Q: The starting design is an antibody Fv against a metal-binding protein from Cyanophyceae.

Target: MSKHILFVCKSCNSVHSDGIDYEKAEGTVLLNQLLNLYQNWSHQDELDIHPIGCLWTCSRPCSVAFSGTNKATYLFTKVPAAAAAALLQFSQLYLASKDGNIPWKQFPEVLQSAEVAKIPSV

Starting design: VH: QVQLVQSGAEVKKPGASVKVSCKASGYTFTDHDMNWVRQATGQGLEWMGWMNLDQGYTGYAQKFQGRVTMTRNTSISTAYMELSSLRSEDTAVYYCARTLGQNPKVNVFAMAVWGQGTTVTVSS VL: QSVLTQPPSVSAAPGQKVTISCSGSSSNIGSNKVYWYQQLPGTAPKLLIYSDNKRPSGIPDRFSGSKSGTSATLGITGLQTGDEADYYCGTLDISGGVEVVFGGGTKLTVL

Backbone model:
């Protein structure tokens, strides 16, 4: 198991969808697109993508979290389902960071528009 | 025998649309993603987009966004690419190209099986 | 023009070795696996190398691929007249979304 993990909430939805289908949930759409790109990503063995059922942010879909040993943790909410490429761009910045500190102006644009909480490393 | 057979050559006027078909045989059609690539005479390869043939998701190159539509009919194992608002610079050979592995989640951009190409000529 | 830069042509005698370079950036070669295609005159492209350095079944081991930083290289040893073709590198570019980008192609002449 790699020391870096990107958690993706696969069951969260915008609650604006009539009749929720978990296969069409925004989090599952994002996850599937992300996994397709991940298969071609040169650093795929350095970061694990971990689908999870809930990050307790269901009112703010889509939700993802970056975590790594001795690095700050980032929780992003309101991530668009189309943001898979931006998540890999941030993943590469996160891997390259010494302690998980990434200046906000270096974030991919779509993640600058998302909501973020940064949790210091322990 | 794994094979992609494309529709025949097309001659179109500027402003028209063209729809190229790509019929697959010798494998389970929905197990692989399909790419579309074009090549003008004496020029390099230009990617137009891809489609997940199982669930129908598409990704289009920015250059063709708004002009290209990719569809499929799984019951006859056929993929389609439609390009609208044609211009003379759209004159090219258009290829469909299938991924290498049997699982569409693996290597969606390794284009291992190519159709024979469809020449589209746009002239007034 | 092309996002990936290749030399427009290379040449060598039969039996010799050549390399074909492909130069990109961190948003493409630097982040993503590289593929190489051979296009013989009048034919569709053929996958030659995938995932930087792997050969599909049926591709002889005199074809090889490597990658370093933002550059990739196709190596061909034991050149044969049948190797005379256009060669394209390709990869994903994730700078503005998801796109497959190709090099401009390299014409190999076997003299």
């Amino acid at each position: 198991m790699s020391k870096h993990i990107l958690f993706v909430c696969k069951s969260c939805n915008s609650v604006h969808s009539d009749g929720i289908d978990y296969e069409k949930a925004e989090g599952t759409v994002l996850l599937n697109q992300l996994l397709n790109l991940y298969q071609n990503w040169s650093h795929q063995d350095e970061l694990d993508i971990h689908p999870i059922g809930c990050l307790w942010t269901c009112s703010r879909p889509c939700s993802v979290a970056f975590s790594g040993t001795n690095k700050a943790t980032y929780l992003f909410t309101k991530v668009p389902a189309a943001a898979a490429a931006a998540l890999l761009q941030f993943s590469q910045l996160y891997l390259a960071s010494k302690d998980g500190n990434i200046p906000w102006k270096q974030f991919p644009e779509v993640l600058q528009s998302a909501e973020v909480a940064k949790i210091p490393s322990v | 025998q794994v094979q992609l057979v494309q529709s025949g050559a097309e001659v179109k006027k500027p402003g028209a649309s063209v729809k190229v078909s790509c019929k697959a045989s010798g494998y389970t059609f929905t197990d692989h993603d399909m790419n579309w690539v074009r090549q003008a005479t004496g020029q390099g390869l230009e990617w137009m987009g891809w489609m997940n043939l199982d669930q129908g998701y598409t990704g289009y190159a920015q250059k063709f966004q708004g002009r290209v539509t990719m569809t499929r009919n799984t019951s006859i194992s056929t993929a389609y690419m439609e390009l609208s608002s044609l211009r003379s610079e759209d004159t090219a050979v258009y290829y469909c190209a299938r991924t290498l592995g049997q699982n569409p989640k693996v290597n969606v951009f390794a284009m291992a099986v190519w159709g024979q190409g469809t020449t589209v000529t746009v002239s007034s | 023009q092309s996002v990936l830069t290749q030399p427009p042509s290379v040449s060598a005698a039969p039996g010799q070795k050549v390399t074909i370079s492909c130069s990109g950036s961190s948003s493409n070669i630097g982040s993503n696996k590289v593929y190489w295609y051979q296009q013989l005159p009048g034919t569709a492209p053929k996958l030659l190398i995938y995932s930087d350095n792997k050969r599909p079944s049926g591709i002889p081991d005199r074809f090889s691929g490597s990658k370093s930083g933002t550059s990739a290289t196709l190596g061909i040893t034991g050149l044969q007249t049948g190797d005379e073709a256009d060669y394209y590198c390709g990869t994903l570019d994730i700078s503005g979304g998801v796109e497959v980008v190709f090099g401009g192609g390299t014409k190999l002449t076997v003299l």

How does it sit?

A: All structures and binding changes here are computed, not measured. H: and L: mark the antibody's heavy and light chains, target residues have no prefix, and numbering is sequential along each chain.

The antibody centres on N40, at the end of a helix, and the loop that follows. H:F109, L:K33 and L:L92 pack against N40, and L:Y35 hydrogen-bonds to it. L:S31, L:N32 and framework residue L:K67 bond to S42, while L:V98 rests on L37 and L:I94 reaches Q89.

Q: Consider H:N107L with L:N32D. H:N107, in CDR-H3, grazes Q39 and N40, and L:N32, in CDR-L1, bonds to S42 through its backbone. Does the pair raise, lower or preserve predicted binding?

A: Lowers it. The variant has no reliable pose, so contacts cannot explain the drop or assign it to either mutation.

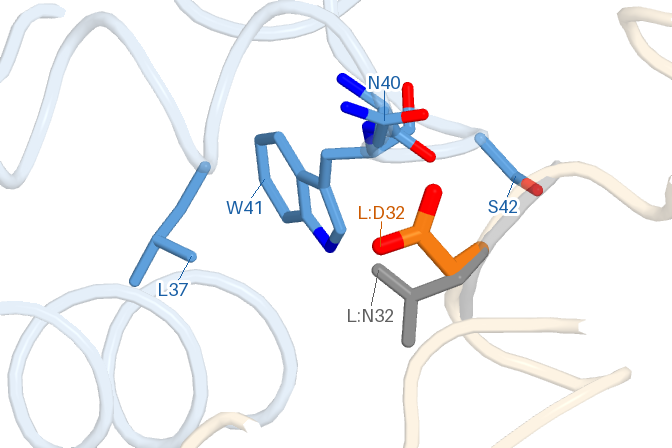
L:N32D is overlaid on the earlier pose near L37, N40, W41 and S42, with the old side chain gray, the new one orange and target residues blue. The close-ups each come from a single predicted structure, whose polar contacts are dashed; the description keeps to bonds found in a majority of the models.

Q: H:F109, in CDR-H3, packs against N40. Is predicted binding lower or higher after H:F109Y?

A: Lower. The new placement is uncertain, but tyrosine adds only a hydroxyl, which may lack room or a bonding partner here.

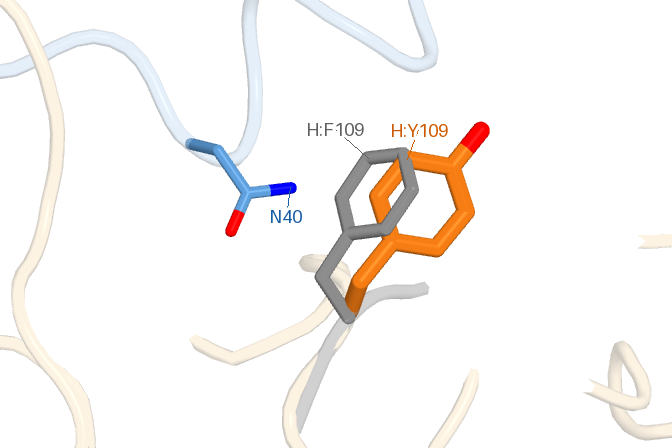
H:F109Y is overlaid on the earlier pose beside N40.

Q: In CDR-L1, L:S31 bonds to S42 and Q92, and L:K33 to Q39, N40 and Q44. What's the verdict on L:S31G with L:K33Y?

A: Unfavourable, with weaker predicted binding. No dependable pose emerges. Losing the serine hydroxyl and lysine amine could cost hydrogen bonds, though their effects cannot be separated.

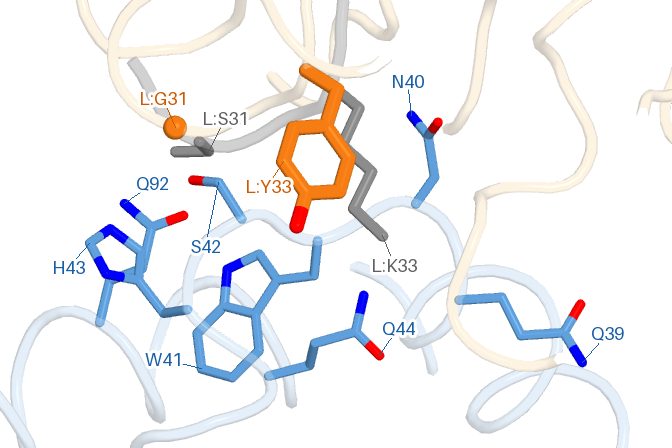
L:S31G and L:K33Y appear with the Q39 to Q44 stretch and Q92.

Q: Consider L:Y35R with L:G97E. L:Y35, in CDR-L1, bonds to N40, and L:G97, in CDR-L3, brushes A85. Do they raise, lower or preserve modelled binding?

A: They lower it, so the start remains the baseline. Both introduce long, charged side chains near neutral target residues, but without a trustworthy pose the cause stays open.

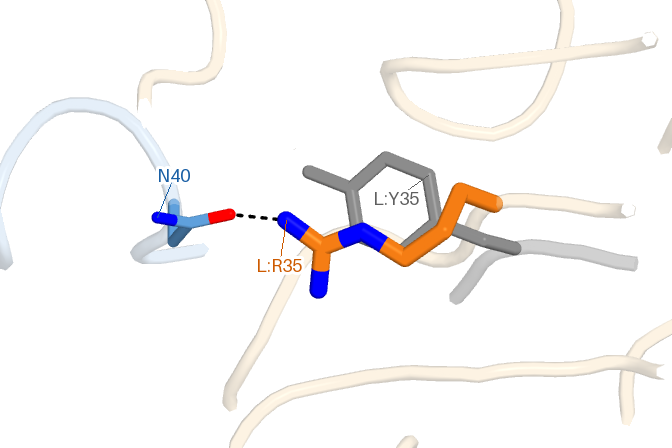
L:Y35R is shown beside N40.

Q: H:Y57, in CDR-H2, only skims V29, as H:P104, in CDR-H3, does N36. Is computed binding lower or higher after H:Y57N with H:P104Y?

A: Higher, and this variant becomes the baseline. H:Y104 lies against N32 and N36 and bonds to N36 through its backbone, while H:N57 hardly reaches Q33. H:Q55 and H:N107 also engage this helix, though L:I94 stops packing against Q89. A broad ring covering the helix's amide side chains plausibly helps, but neither mutation is tested alone.

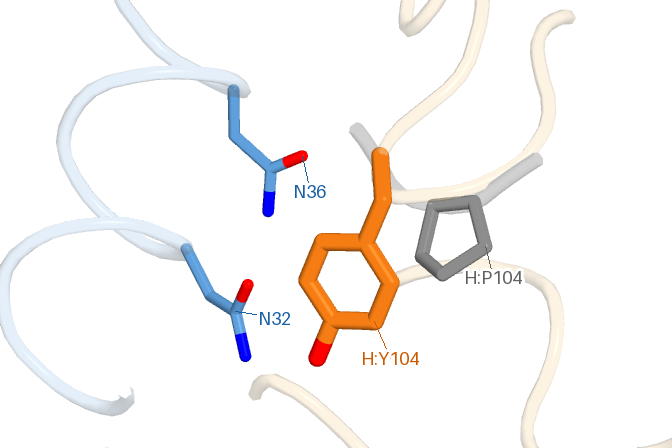
H:P104Y is shown with N32 and N36, the old binder overlaid on the new pose.

Q: L:I94, in CDR-L3, now has just a backbone bond to Q89. What's the verdict on L:I94W?

A: Favourable: predicted binding improves, and the mutation is kept. The tryptophan packs against W41, L88 and Q89, probably spanning a partly hydrophobic patch that isoleucine cannot cover. Elsewhere H:V108 settles against N36 and L:Y35 against N40, while H:Q55 and H:N107 give up their recent gains.

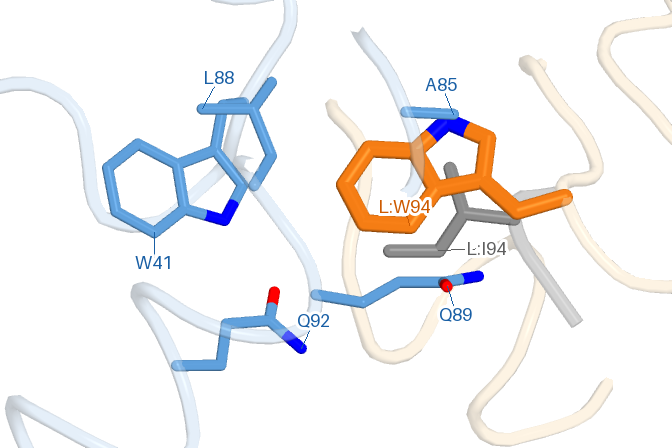
L:I94W appears among W41, A85, L88, Q89 and Q92.

Q: Consider L:K33L. The lysine bonds to Q44 and the Q39 backbone, and meets N40 through packing and a backbone bond. Does leucine raise, lower or preserve predicted binding?

A: Lowers it. Leucine keeps the N40 contacts but loses the bonds to Q39 and Q44, and heavy-chain contacts with N32, N36 and L37 also go. The position seems to need lysine's polar tip as well as its hydrocarbon stem.

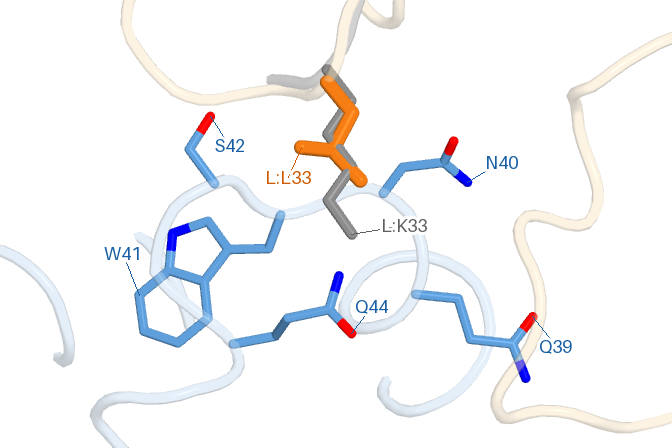
L:K33L is shown with Q39, N40, W41, S42 and Q44.

Q: In this baseline, L:N32 bonds to N40 and, through its backbone, to S42. Is modelled binding lower or higher after L:N32F?

A: Higher, so it joins the baseline. Phenylalanine keeps the S42 bond and packs against N40 and W41, while L:W94 trades W41 for Q92. Aromatic packing beside W41 apparently outweighs the lost hydrogen bond.

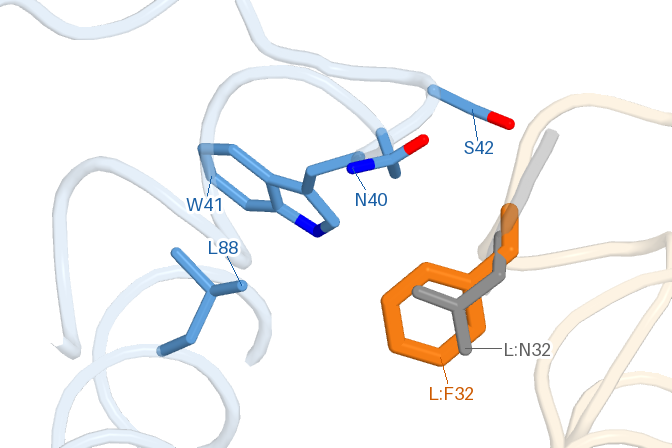
L:N32F appears with N40, W41, S42 and L88.

Q: H:Q55, in CDR-H2, lightly touches V29, N32 and Q33, and L:S31 still bonds to S42 and Q92. What's the verdict on H:Q55Y with L:S31Y?

A: Strongly unfavourable, with much weaker predicted binding. H:Y55 meets K24. L:Y31 keeps the S42 bonds, packs against W41, L88, Q89 and Q92, and swaps the Q92 bond for bonds to the L88 and Q89 backbones. Yet H:Y104 loses N36 and H:K105 loses its backbone bond to Q39. The added bulk may gain local contacts at the expense of CDR-H3's fit.

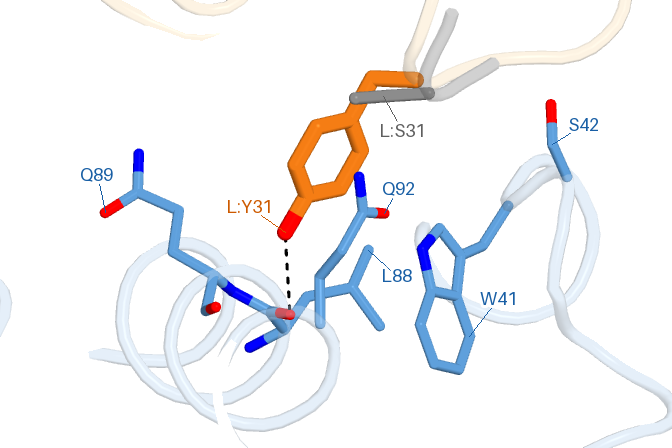
L:S31Y is shown among W41, S42, L88, Q89 and Q92.

Q: Consider L:W94Q. The tryptophan covers L88, Q89 and Q92, with a backbone bond to Q89. Does glutamine raise, lower or preserve computed binding?

A: Lowers it sharply. Glutamine retains only packing against Q89, and H:Y104 no longer packs against N36. Since isoleucine also does worse, a large, flat ring is probably what suits this patch.

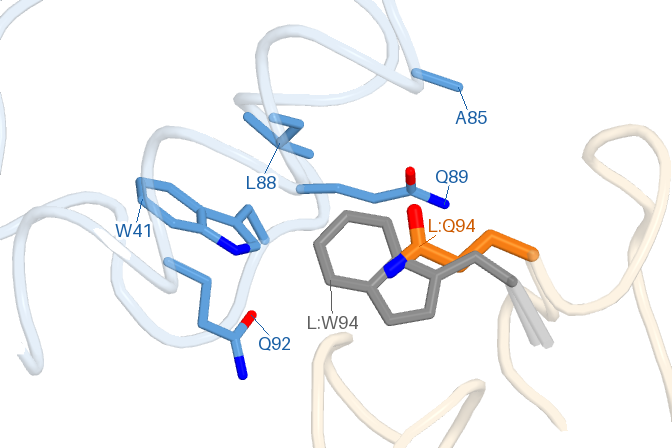
L:W94Q appears with W41, A85, L88, Q89 and Q92.

Q: H:N57 grazes Q33, and H:V106, in CDR-H3, grazes Q39. Is predicted binding lower or higher after H:N57Y with H:V106T?

A: Higher, and both carry forward. The restored tyrosine rests on Q33, while H:T106 remains at the fringe of Q39. Extra packing along the helix is a plausible reason, although the threonine may contribute too.

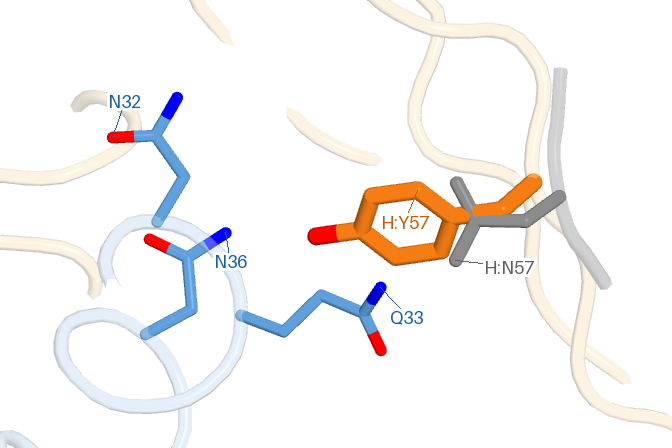
H:N57Y is shown with N32, Q33 and N36.

Q: H:F109 now bonds to N40 through its backbone, and L:S31 holds S42 and Q92. What's the verdict on H:F109W with L:S31K?

A: Unfavourable, with a large predicted loss. H:W109 keeps its bond and adds packing against N40. L:K31 keeps S42 but loses Q92, while L:F32 parts from W41 and L:W94 from Q92. Either larger side chain could be unsettling the light chain's fit.

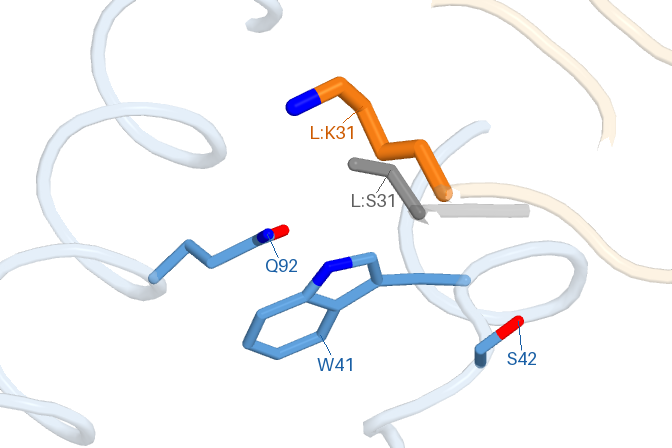
L:S31K appears beside W41, S42 and Q92.

Q: Consider H:N107S with L:S31P. H:N107 now packs against N36 and bonds to it, with a backbone bond to N40, and L:S31 has the same S42 and Q92 bonds. Does the pair raise, lower or preserve modelled binding?

A: Lowers it. H:S107 bonds to N40 but leaves N36, and L:P31 holds S42 but not Q92. H:N103, H:K105 and H:F109 also lose bonds to the helix. Either mutation may matter, since each removes a polar contact.

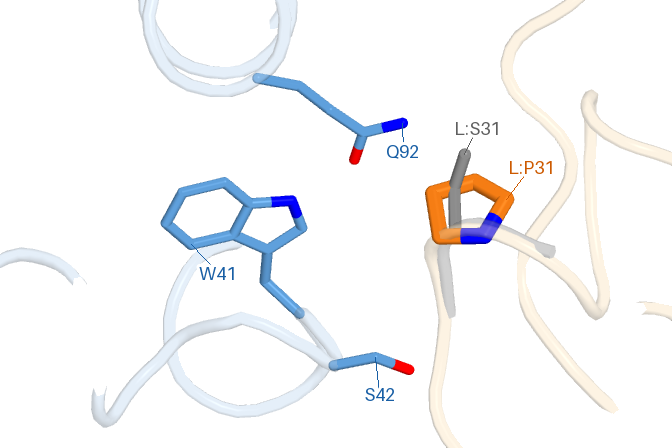
L:S31P is shown with W41, S42 and Q92.

Q: L:I29, in CDR-L1, skims S42, and L:Y35 bonds to N40. Is predicted binding lower or higher after L:I29N with L:Y35N?

A: Neither; it is essentially the same, and the baseline stays. L:N29 still skims S42, L:N35 makes no lasting contact, and L:W94 loses Q92. The tyrosine's bond to N40 looks dispensable, at least in this pairing.

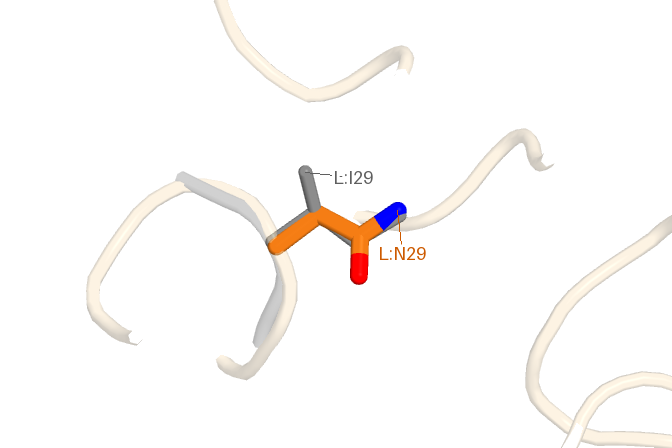
L:I29N is shown with no target residue close enough to draw.

Q: H:N103, in CDR-H3, bonds to N36. What's the verdict on H:N103Q?

A: Neutral. Predicted binding is about unchanged, and the mutation is not kept. The longer amide still bonds to N36, which probably explains the tolerance. H:Y57 shifts from Q33 to V29, and L:W94 loses Q92.

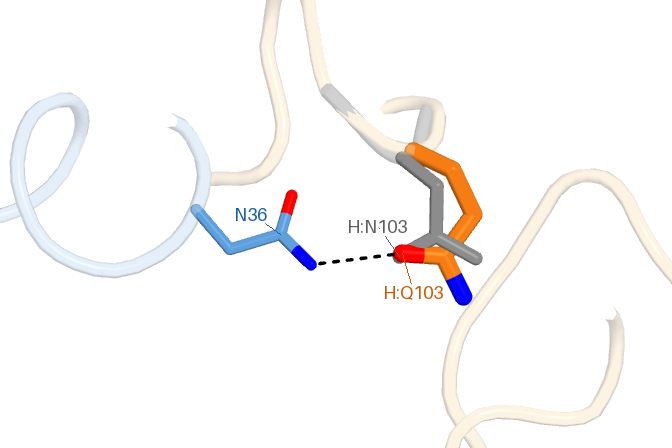
H:N103Q appears beside N36.

Q: Which design is best overall?

A: The one carrying H:P104Y, H:V106T, L:N32F and L:I94W. It is predicted to bind far better than the start, with a confidently modelled interface.

Its sequence: VH: QVQLVQSGAEVKKPGASVKVSCKASGYTFTDHDMNWVRQATGQGLEWMGWMNLDQGYTGYAQKFQGRVTMTRNTSISTAYMELSSLRSEDTAVYYCARTLGQNYKTNVFAMAVWGQGTTVTVSS VL: QSVLTQPPSVSAAPGQKVTISCSGSSSNIGSFKVYWYQQLPGTAPKLLIYSDNKRPSGIPDRFSGSKSGTSATLGITGLQTGDEADYYCGTLDWSGGVEVVFGGGTKLTVL

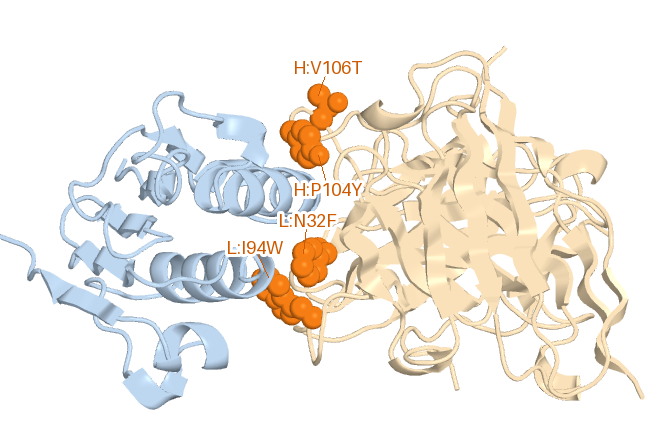
The whole final complex has the target in pale blue, the binder in pale orange and side chains that differ from the start as orange spheres.

Q: What does this target want from a binder?

A: The predictions favour aromatic packing around a hydrogen-bonded centre at N40 and S42. Single mutations support L:W94 over L88 and Q89, L:F32 against N40 and W41, and the long, polar-tipped L:K33 reaching Q39 and Q44. Paired mutations suggest, less firmly, H:Y104 and H:Y57 along N32, Q33 and N36, an amide at H:N107, and a small hydroxyl at L:S31 for Q92. H:N103, L:I29 and L:Y35 tolerate the amide replacements tried.

The predictions disfavour smaller side chains at L:W94, removing the amine of L:K33 and enlarging H:F109. Every variant replacing L:S31 also fares worse, though always alongside another mutation. Added bulk is best avoided where it costs H:Y104 its hold on N36, however good the new local contacts look.